# Antibody Fv mutations against UPF0235 protein E7028_03600

Target, UPF0235 protein E7028_03600 from Planctomycetia: MALEKSGNGVILPVKGAPGSKKNEVRDATDGMLKVCCTQIPEKGKANKAILEVLAKSLGLKRSQISLLSGETDSRKKFLVENISVEELQRKIESALE

Starting Fv, each chain numbered sequentially: VH: QVQLVQSGAEVKKPGSSVKVSCKASGGTVSKYTISWVRQAPGQGLEWMGWIKQSIDKINYAQKFQGRVIITADESSNTAYMELNSLKSEDTAVYYCAKLRVFLDIIRGLSLLTALDIWGQGTMVTVSS VL: DIVLTQTPLSLPVSLGDQASISCRSSQSLVDSNGITHLHWYLQKPGQSPKLLIYKASSRFSGVPDRFSGSGSGTDFTLKISRVEAEDLGVYFCSQNLNYPPFTFGAGTKLELK

Modelled complex:
Amino acid sequence: MALEKSGNGVILPVKGAPGSKKNEVRDATDGMLKVCCTQIPEKGKANKAILEVLAKSLGLKRSQISLLSGETDSRKKFLVENISVEELQRKIESALE
Amino acid sequence: QVQLVQSGAEVKKPGSSVKVSCKASGGTVSKYTISWVRQAPGQGLEWMGWIKQSIDKINYAQKFQGRVIITADESSNTAYMELNSLKSEDTAVYYCAKLRVFLDIIRGLSLLTALDIWGQGTMVTVSS
Amino acid sequence: DIVLTQTPLSLPVSLGDQASISCRSSQSLVDSNGITHLHWYLQKPGQSPKLLIYKASSRFSGVPDRFSGSGSGTDFTLKISRVEAEDLGVYFCSQNLNYPPFTFGAGTKLELK
């Protein structure tokens, strides 16, 4: 699954890993960006923690990111508003370097 | 522009240790994956290990496991490679190098990595 | 470990010649997503290596178009269409398919006749 344009933003596929040792963006395999958070897997709390890790690691505003799907699934989709595919690609690359 | 500047050449006796530094400018060393690669005179390149301090990522090549210690110091913006129990075979130029990530979005989110920015190298000579 | 075998080890040329350098891998360098993890570096005399080609055929930023990479699986080629003096040095192929361990070919020295 590639990064899909949606309006003035981009849909970002994420594999969430709550209950991890660290808050981090770790890898991009199987078509998803792996995002780890220390928050235990309590639904609403883990999703908020993953969003916060995304914002911090990718240098995005929290207000720019919303969960589109996967509220109870480790496989999630986030909308990142006001960004081009190319700019989001560069931010992911930087976070993983 | 990121640059990596290494410490100067060293002459060491067998059995001793060496610690080579790699200072970053134009970037934050703890947020990069920094590799160490060596090159014996007239020989090819040999990857020794890497660190990304911000996420506690450290891996060593099997050949060097137990002899090499790779660290980073955020306050000085410097990565270090220490090689212990030196032998004459350890005579080489030691490089630090930064990981570059290429994200392939055509076939899905997939990573490919290479070493894009290299320090100038540090000659370490081990002789009796 | 994945072994990379480069040929030739020394390649004497005249300026303006076409040069061709081979790298053979002991295993396929294509991952489960179809991405080829083969790179080329140039080390000019007295300098550190510089990335030339990544993903077998993609030129890194600032690399002139006279450099081209090709190949898939286990057999790879770097070509220089017209050798210039600044192209002299040692060319290494490199791979990191499975894990962080990078391995490198022994190098091909491109030198004047």

All structures and changes in binding described here were computed, not measured.

## Round 1: heavy-chain K52R

K52R, in CDR-H2, gave a poorer predicted binder than the starting design. The lysine had hydrogen-bonded to the backbone of target A95 and rested against E97, the target's last residue. Arginine kept the A95 bond and added one to the L96 backbone, but now leaned on L96 instead of E97. Heavy-chain I105 gained a backbone hydrogen bond with target A2, while heavy-chain T33 lost one to E97. The bulkier guanidinium group may have loosened the arrangement around E97.

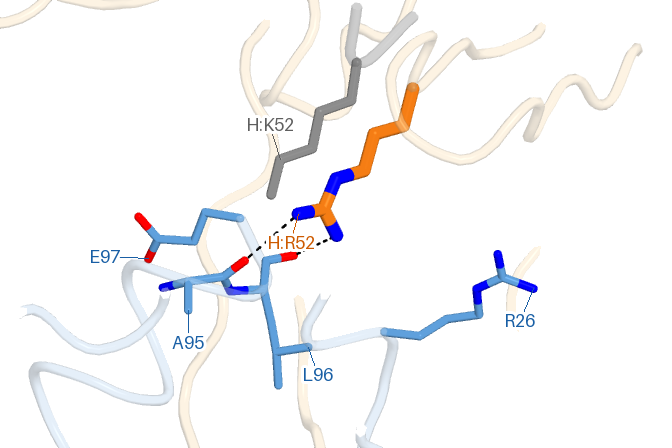
Heavy-chain K52R, with the old side chain in gray, the new one in orange and target R26, A95, L96 and E97 in blue. Only one of the repeated predictions is pictured each time, with dashes for its possible hydrogen bonds; a bond that most other predictions lack is treated as absent in the text.

## Round 2: heavy-chain V101D

With V101D in CDR-H3, the Fv became a far poorer predicted binder. The valine had nestled against target E93, L96 and E97 and made a backbone hydrogen bond to E97. The aspartate variant could not be placed reliably on the target. Putting a carboxylate between two glutamates and a leucine would plausibly cost both hydrophobic contact and electrostatic energy.

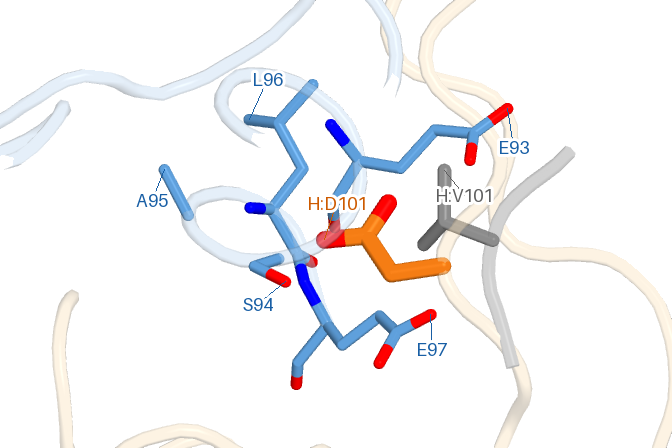
Heavy-chain V101D laid onto the earlier design's pose, with target residues E93 through E97.

## Round 3: heavy-chain I55E

I55E made for a poorer predicted binder. This CDR-H2 isoleucine had lain against target E24, whereas glutamate found no lasting partner, perhaps because the two acids repelled each other. Heavy-chain T33 also lost its hydrogen bonds to target E97, and heavy-chain K52 stopped resting against that residue. Heavy-chain I105 picked up contacts with target M1 and A2, which evidently did not compensate.

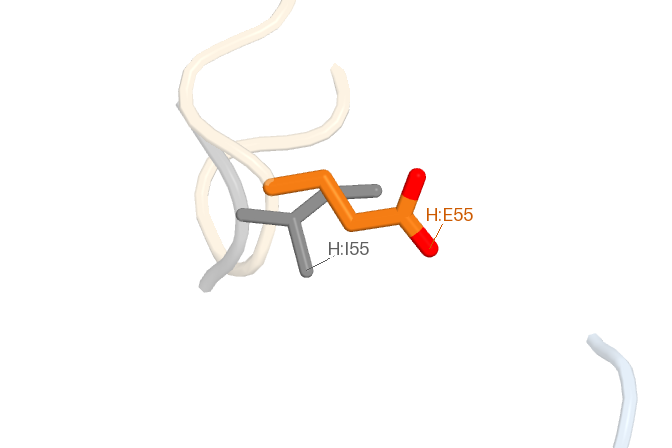
Heavy-chain I55E, with the old binder laid onto the new pose and no target residue near enough to draw.

## Round 4: heavy-chain V101I

A far poorer predicted binder came from V101I. Isoleucine preserves valine's hydrophobicity and β-branching and adds just one carbon, yet the fit against target E93, L96 and E97 gave way to an uncertain pose. Charge could not explain this result, so I suspect the site had very little room to spare.

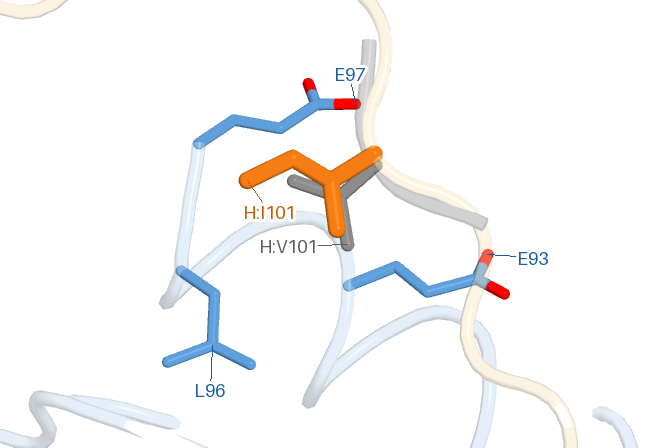
Heavy-chain V101I beside target E93, L96 and E97.

## Round 5: heavy-chain D56N

The D56N variant was a poorer predicted binder. In CDR-H2, D56 had formed a salt bridge with a target loop residue, K22, and asparagine made no persistent contact. Since the two side chains are nearly the same shape, the negative charge was probably what mattered.

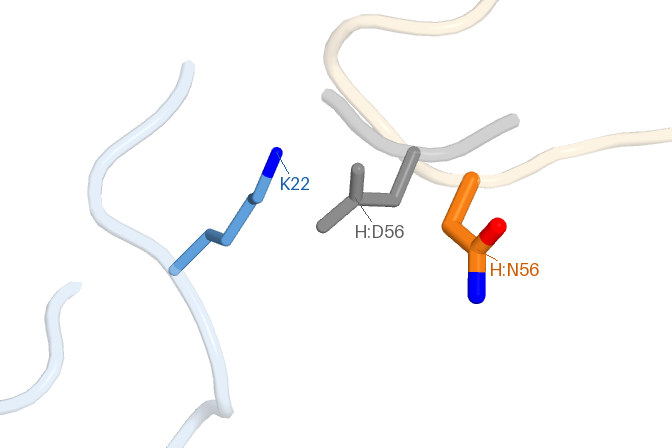
Heavy-chain D56N with target K22.

## Round 6: heavy-chain Y32E

Y32E, in CDR-H1, produced a far poorer predicted binder. Both tyrosine and glutamate only grazed target E97, but the neighboring heavy-chain T33 lost its hydrogen bonds to that residue, and heavy-chain I55 came away from target E24. A new negative charge near the acidic end of the target may have disturbed this part of the interface.

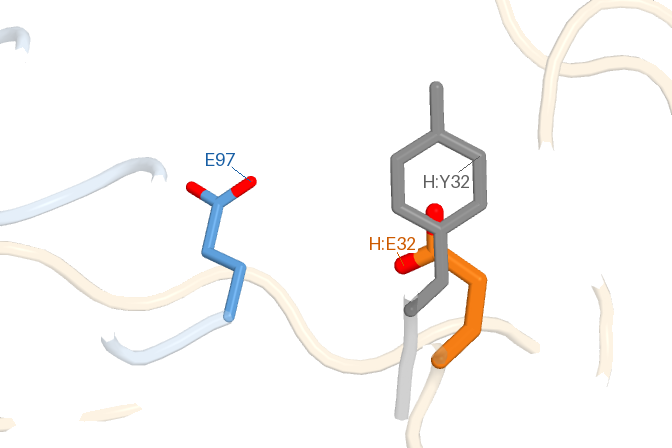
Heavy-chain Y32E near target E97.

## Round 7: heavy-chain Y32T

Y32T yielded a better predicted binder and became the current lead. Like tyrosine, threonine only brushed target E97, and the heavy-chain T33 bonds survived. The one new contact was a backbone hydrogen bond between heavy-chain I105 and target A2, but that had also appeared in the poorer variants of rounds 1 and 3, so the contacts did not really explain the gain. Position 32 seemed able to do without its ring, provided the replacement was not acidic.

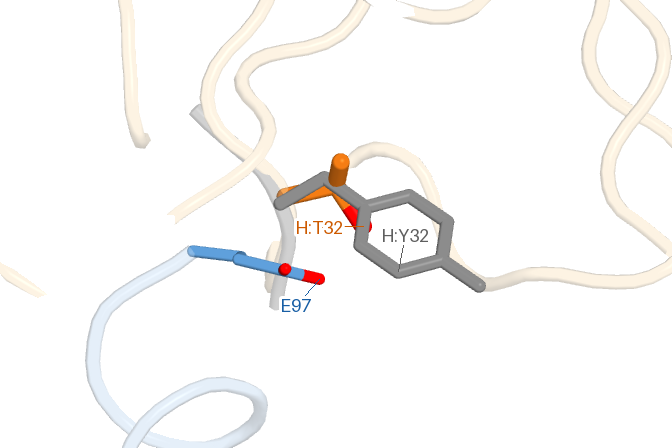
Heavy-chain Y32T near target E97.

## Round 8: heavy-chain L109F

Adding L109F to the current lead gave about as good a predicted binder as before, and the mutation was not kept. This CDR-H3 leucine had touched target A2, L3, G31, M32 and L33. Phenylalanine covered much the same patch, trading A2 for A28. The largely nonpolar surface apparently had room for a ring without rewarding it.

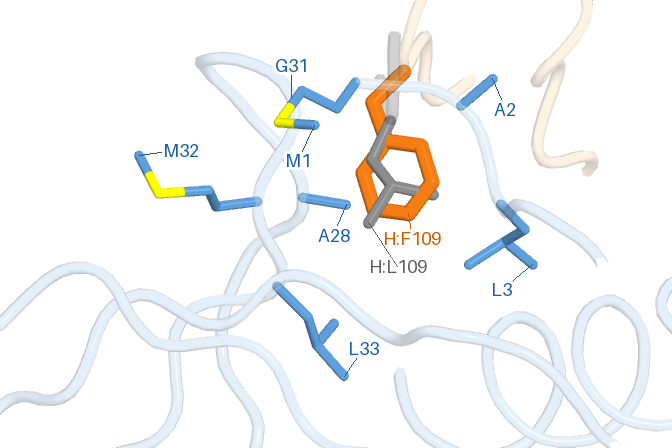
Heavy-chain L109F among target M1, A2, L3, A28, G31, M32 and L33.

## Round 9: heavy-chain V101I

V101I, now on the Y32T background, was again a far poorer predicted binder. Valine had still been seated against target E93, L96 and E97, and isoleucine again left the complex without a dependable pose. The change in CDR-H1 had not made this site any more forgiving.

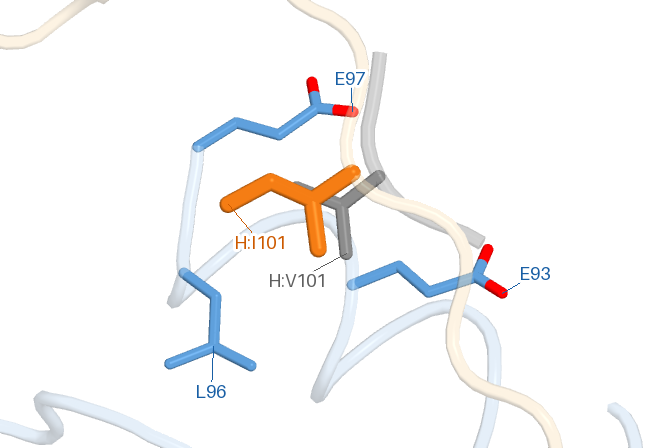
Heavy-chain V101I on the Y32T background, with target E93, L96 and E97.

## Round 10: heavy-chain R100Y

Relative to the current lead, R100Y was a poorer predicted binder. The CDR-H3 arginine had formed salt bridges with target E93 and E97, despite sitting near the positive charge of target R90. Tyrosine only skimmed E97, and heavy-chain L111 lost contact with target A28. The salt bridges seem to have been worth more than any relief from repulsion by R90.

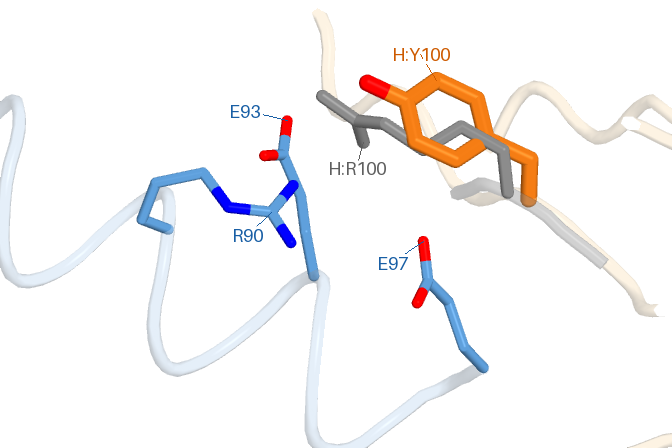
Heavy-chain R100Y with target R90, E93 and E97.

## Round 11: heavy-chain F102D

F102D left the Fv a far poorer predicted binder. The phenylalanine had made only glancing contact with target E93, yet the aspartate variant had no trustworthy pose. The ring may have supported the shape of CDR-H3, or the new acid may have been repelled by E93; this mutation could not separate the two.

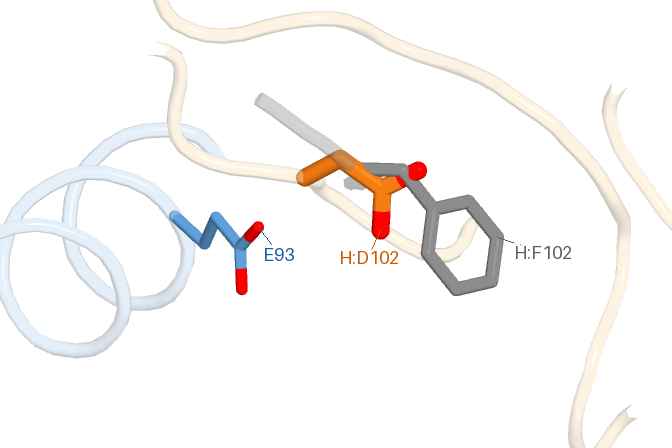
Heavy-chain F102D laid onto the earlier design's pose, with target E93.

## Round 12: heavy-chain V101N

The mutation V101N also resulted in a far poorer predicted binder. Valine's contacts with target E93, L96 and E97 were replaced by an unresolved binding mode, even though asparagine is neutral. Taken with aspartate and isoleucine, this suggested that the site needed both the nonpolar surface and the compact shape of valine.

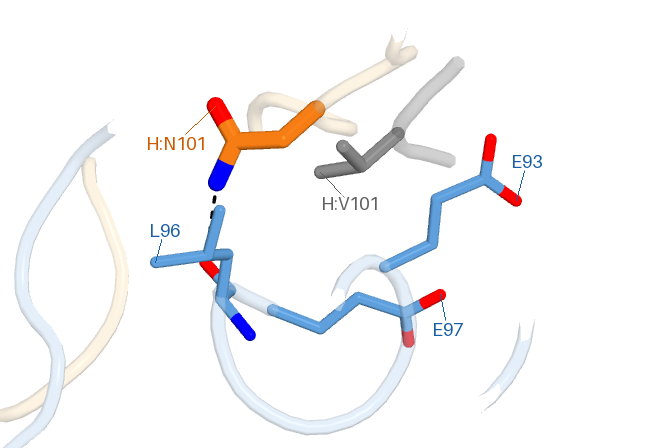
Heavy-chain V101N beside target E93, L96 and E97.

## Round 13: heavy-chain L103N

L103N, further along CDR-H3, was a far poorer predicted binder than the current lead. Leucine had lain along the target's C-terminal helix against Q89, I92 and E93, with backbone hydrogen bonds to Q89 and E93. With asparagine, no convincing pose emerged. A short polar amide is a weak partner for I92, and the backbone bonds may have depended on the side chain being well seated.

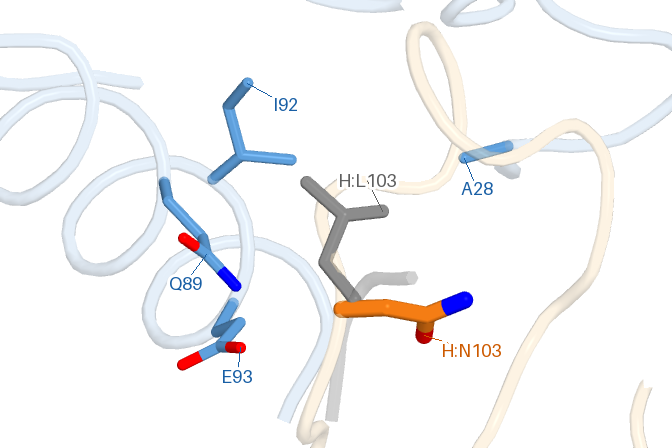
Heavy-chain L103N laid onto the earlier design's pose, with target A28, Q89, I92 and E93.

## Round 14: heavy-chain L103M

Methionine at the same position, L103M, gave a poorer predicted binder. It retained leucine's contacts and backbone bonds with the target helix and also reached target L3, so the contacts alone did not account for the decline. Hydrophobicity may have been enough to preserve the pose, with the branched, less flexible leucine still the better fit.

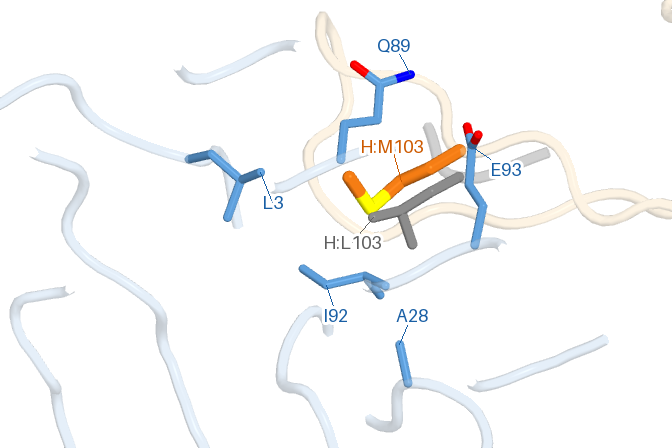
Heavy-chain L103M with target L3, A28, Q89, I92 and E93.

## Round 15: heavy-chain I105M

The Fv carrying I105M was a poorer predicted binder. This CDR-H3 isoleucine had touched target M1, L3 and Q89 and shared a backbone hydrogen bond with A2. Methionine held on to L3 and Q89 but lost both M1 and the A2 bond, while heavy-chain D56 gained some contact with target K22. β-branched residues favor an extended backbone, which may have helped isoleucine pair with the target's N-terminus.

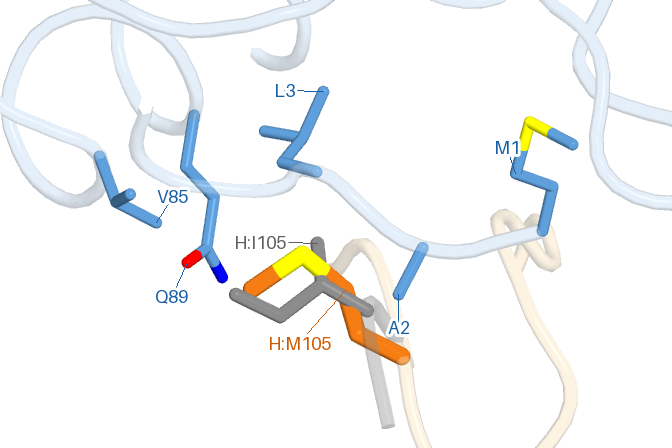
Heavy-chain I105M with target M1, A2, L3, V85 and Q89.

## Round 16: heavy-chain L109I

L109I gave a better predicted binder and, together with Y32T, became the current lead. Leucine had spread over target A2, L3, G31, M32 and L33. Isoleucine instead sat against P13 and made a backbone-to-backbone hydrogen bond with G31. Since phenylalanine's broad coverage had brought no gain, I would infer that backbone placement, perhaps aided by β-branching, mattered more here than the extent of side-chain contact.

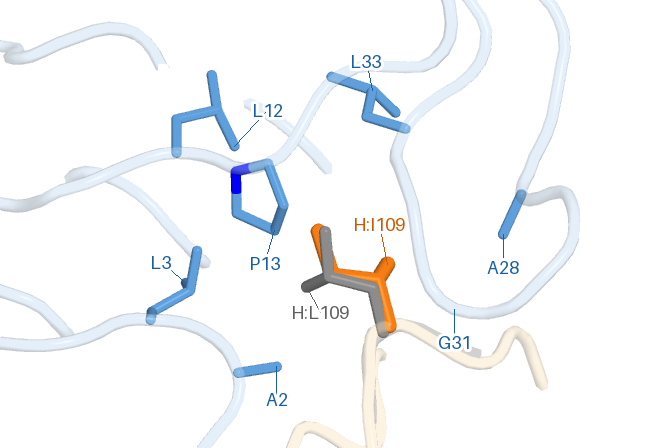
Heavy-chain L109I with target A2, L3, L12, P13, A28, G31 and L33.

## Round 17: heavy-chain G108D

Against that lead, G108D was a far poorer predicted binder. The CDR-H3 glycine had only lightly touched target A2 and G31, and aspartate formed a hydrogen bond to the backbone of target M1. However, heavy-chain I105 lost its M1 contact and A2 bond, and heavy-chain L111 left target D27. Added contacts from heavy-chain I55 to target E24 and heavy-chain I109 to target G31 did not offset this. The loop may have needed glycine's small size or backbone freedom.

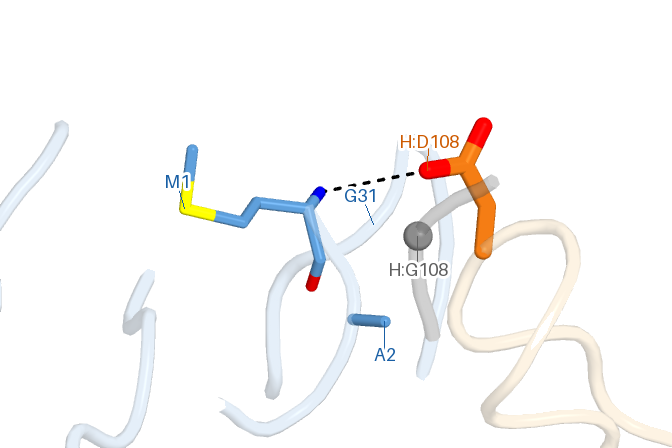
Heavy-chain G108D with target M1, A2 and G31.

## The final design

The best design carried heavy-chain Y32T and L109I. It was a better predicted binder than the starting Fv, with a confidently modelled interface.

Final sequence: VH: QVQLVQSGAEVKKPGSSVKVSCKASGGTVSKTTISWVRQAPGQGLEWMGWIKQSIDKINYAQKFQGRVIITADESSNTAYMELNSLKSEDTAVYYCAKLRVFLDIIRGISLLTALDIWGQGTMVTVSS VL: DIVLTQTPLSLPVSLGDQASISCRSSQSLVDSNGITHLHWYLQKPGQSPKLLIYKASSRFSGVPDRFSGSGSGTDFTLKISRVEAEDLGVYFCSQNLNYPPFTFGAGTKLELK

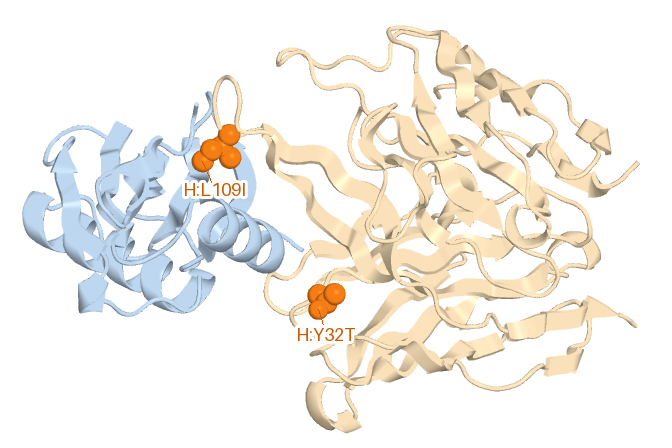
The final complex, with the target in pale blue, the binder in pale orange and the side chains that differ from the start as orange spheres.

## What this target wants from a binder

The modelled interface rested on the heavy chain, chiefly CDR-H3, with no light-chain residue among the main contacts. Around the target's acidic C-terminus, the predictions favored positive charge and hydrogen bonding. Heavy-chain R100 bridged to target E93 and E97, heavy-chain K98 paired with E97, and heavy-chain T33 and K52 bonded to the terminal backbone. K52 did better than arginine, and position 32 did best as a small, neutral threonine. Target K22 called for the opposite charge, supplied by heavy-chain D56.

Elsewhere the predictions favored branched aliphatic side chains of particular shapes: heavy-chain V101 and L103 on the target's C-terminal helix, heavy-chain I105 against target M1 and L3, and heavy-chain I109 against target P13. Backbone bonds from heavy-chain I105, I106 and I109 to target A2, M1 and G31, respectively, accompanied this packing. Heavy-chain L111, never varied, covered target D27, A28 and L96.

The predictions argued against acids at heavy-chain positions 32, 55, 101, 102 and 108, asparagine at 56, 101 and 103, and giving up the salt bridges of R100. Even conservative hydrophobic swaps were disfavored at heavy-chain 101, 103 and 105, with V101 the least tolerant. Heavy-chain F102 and G108 were worth keeping too, although they made little direct contact with the target.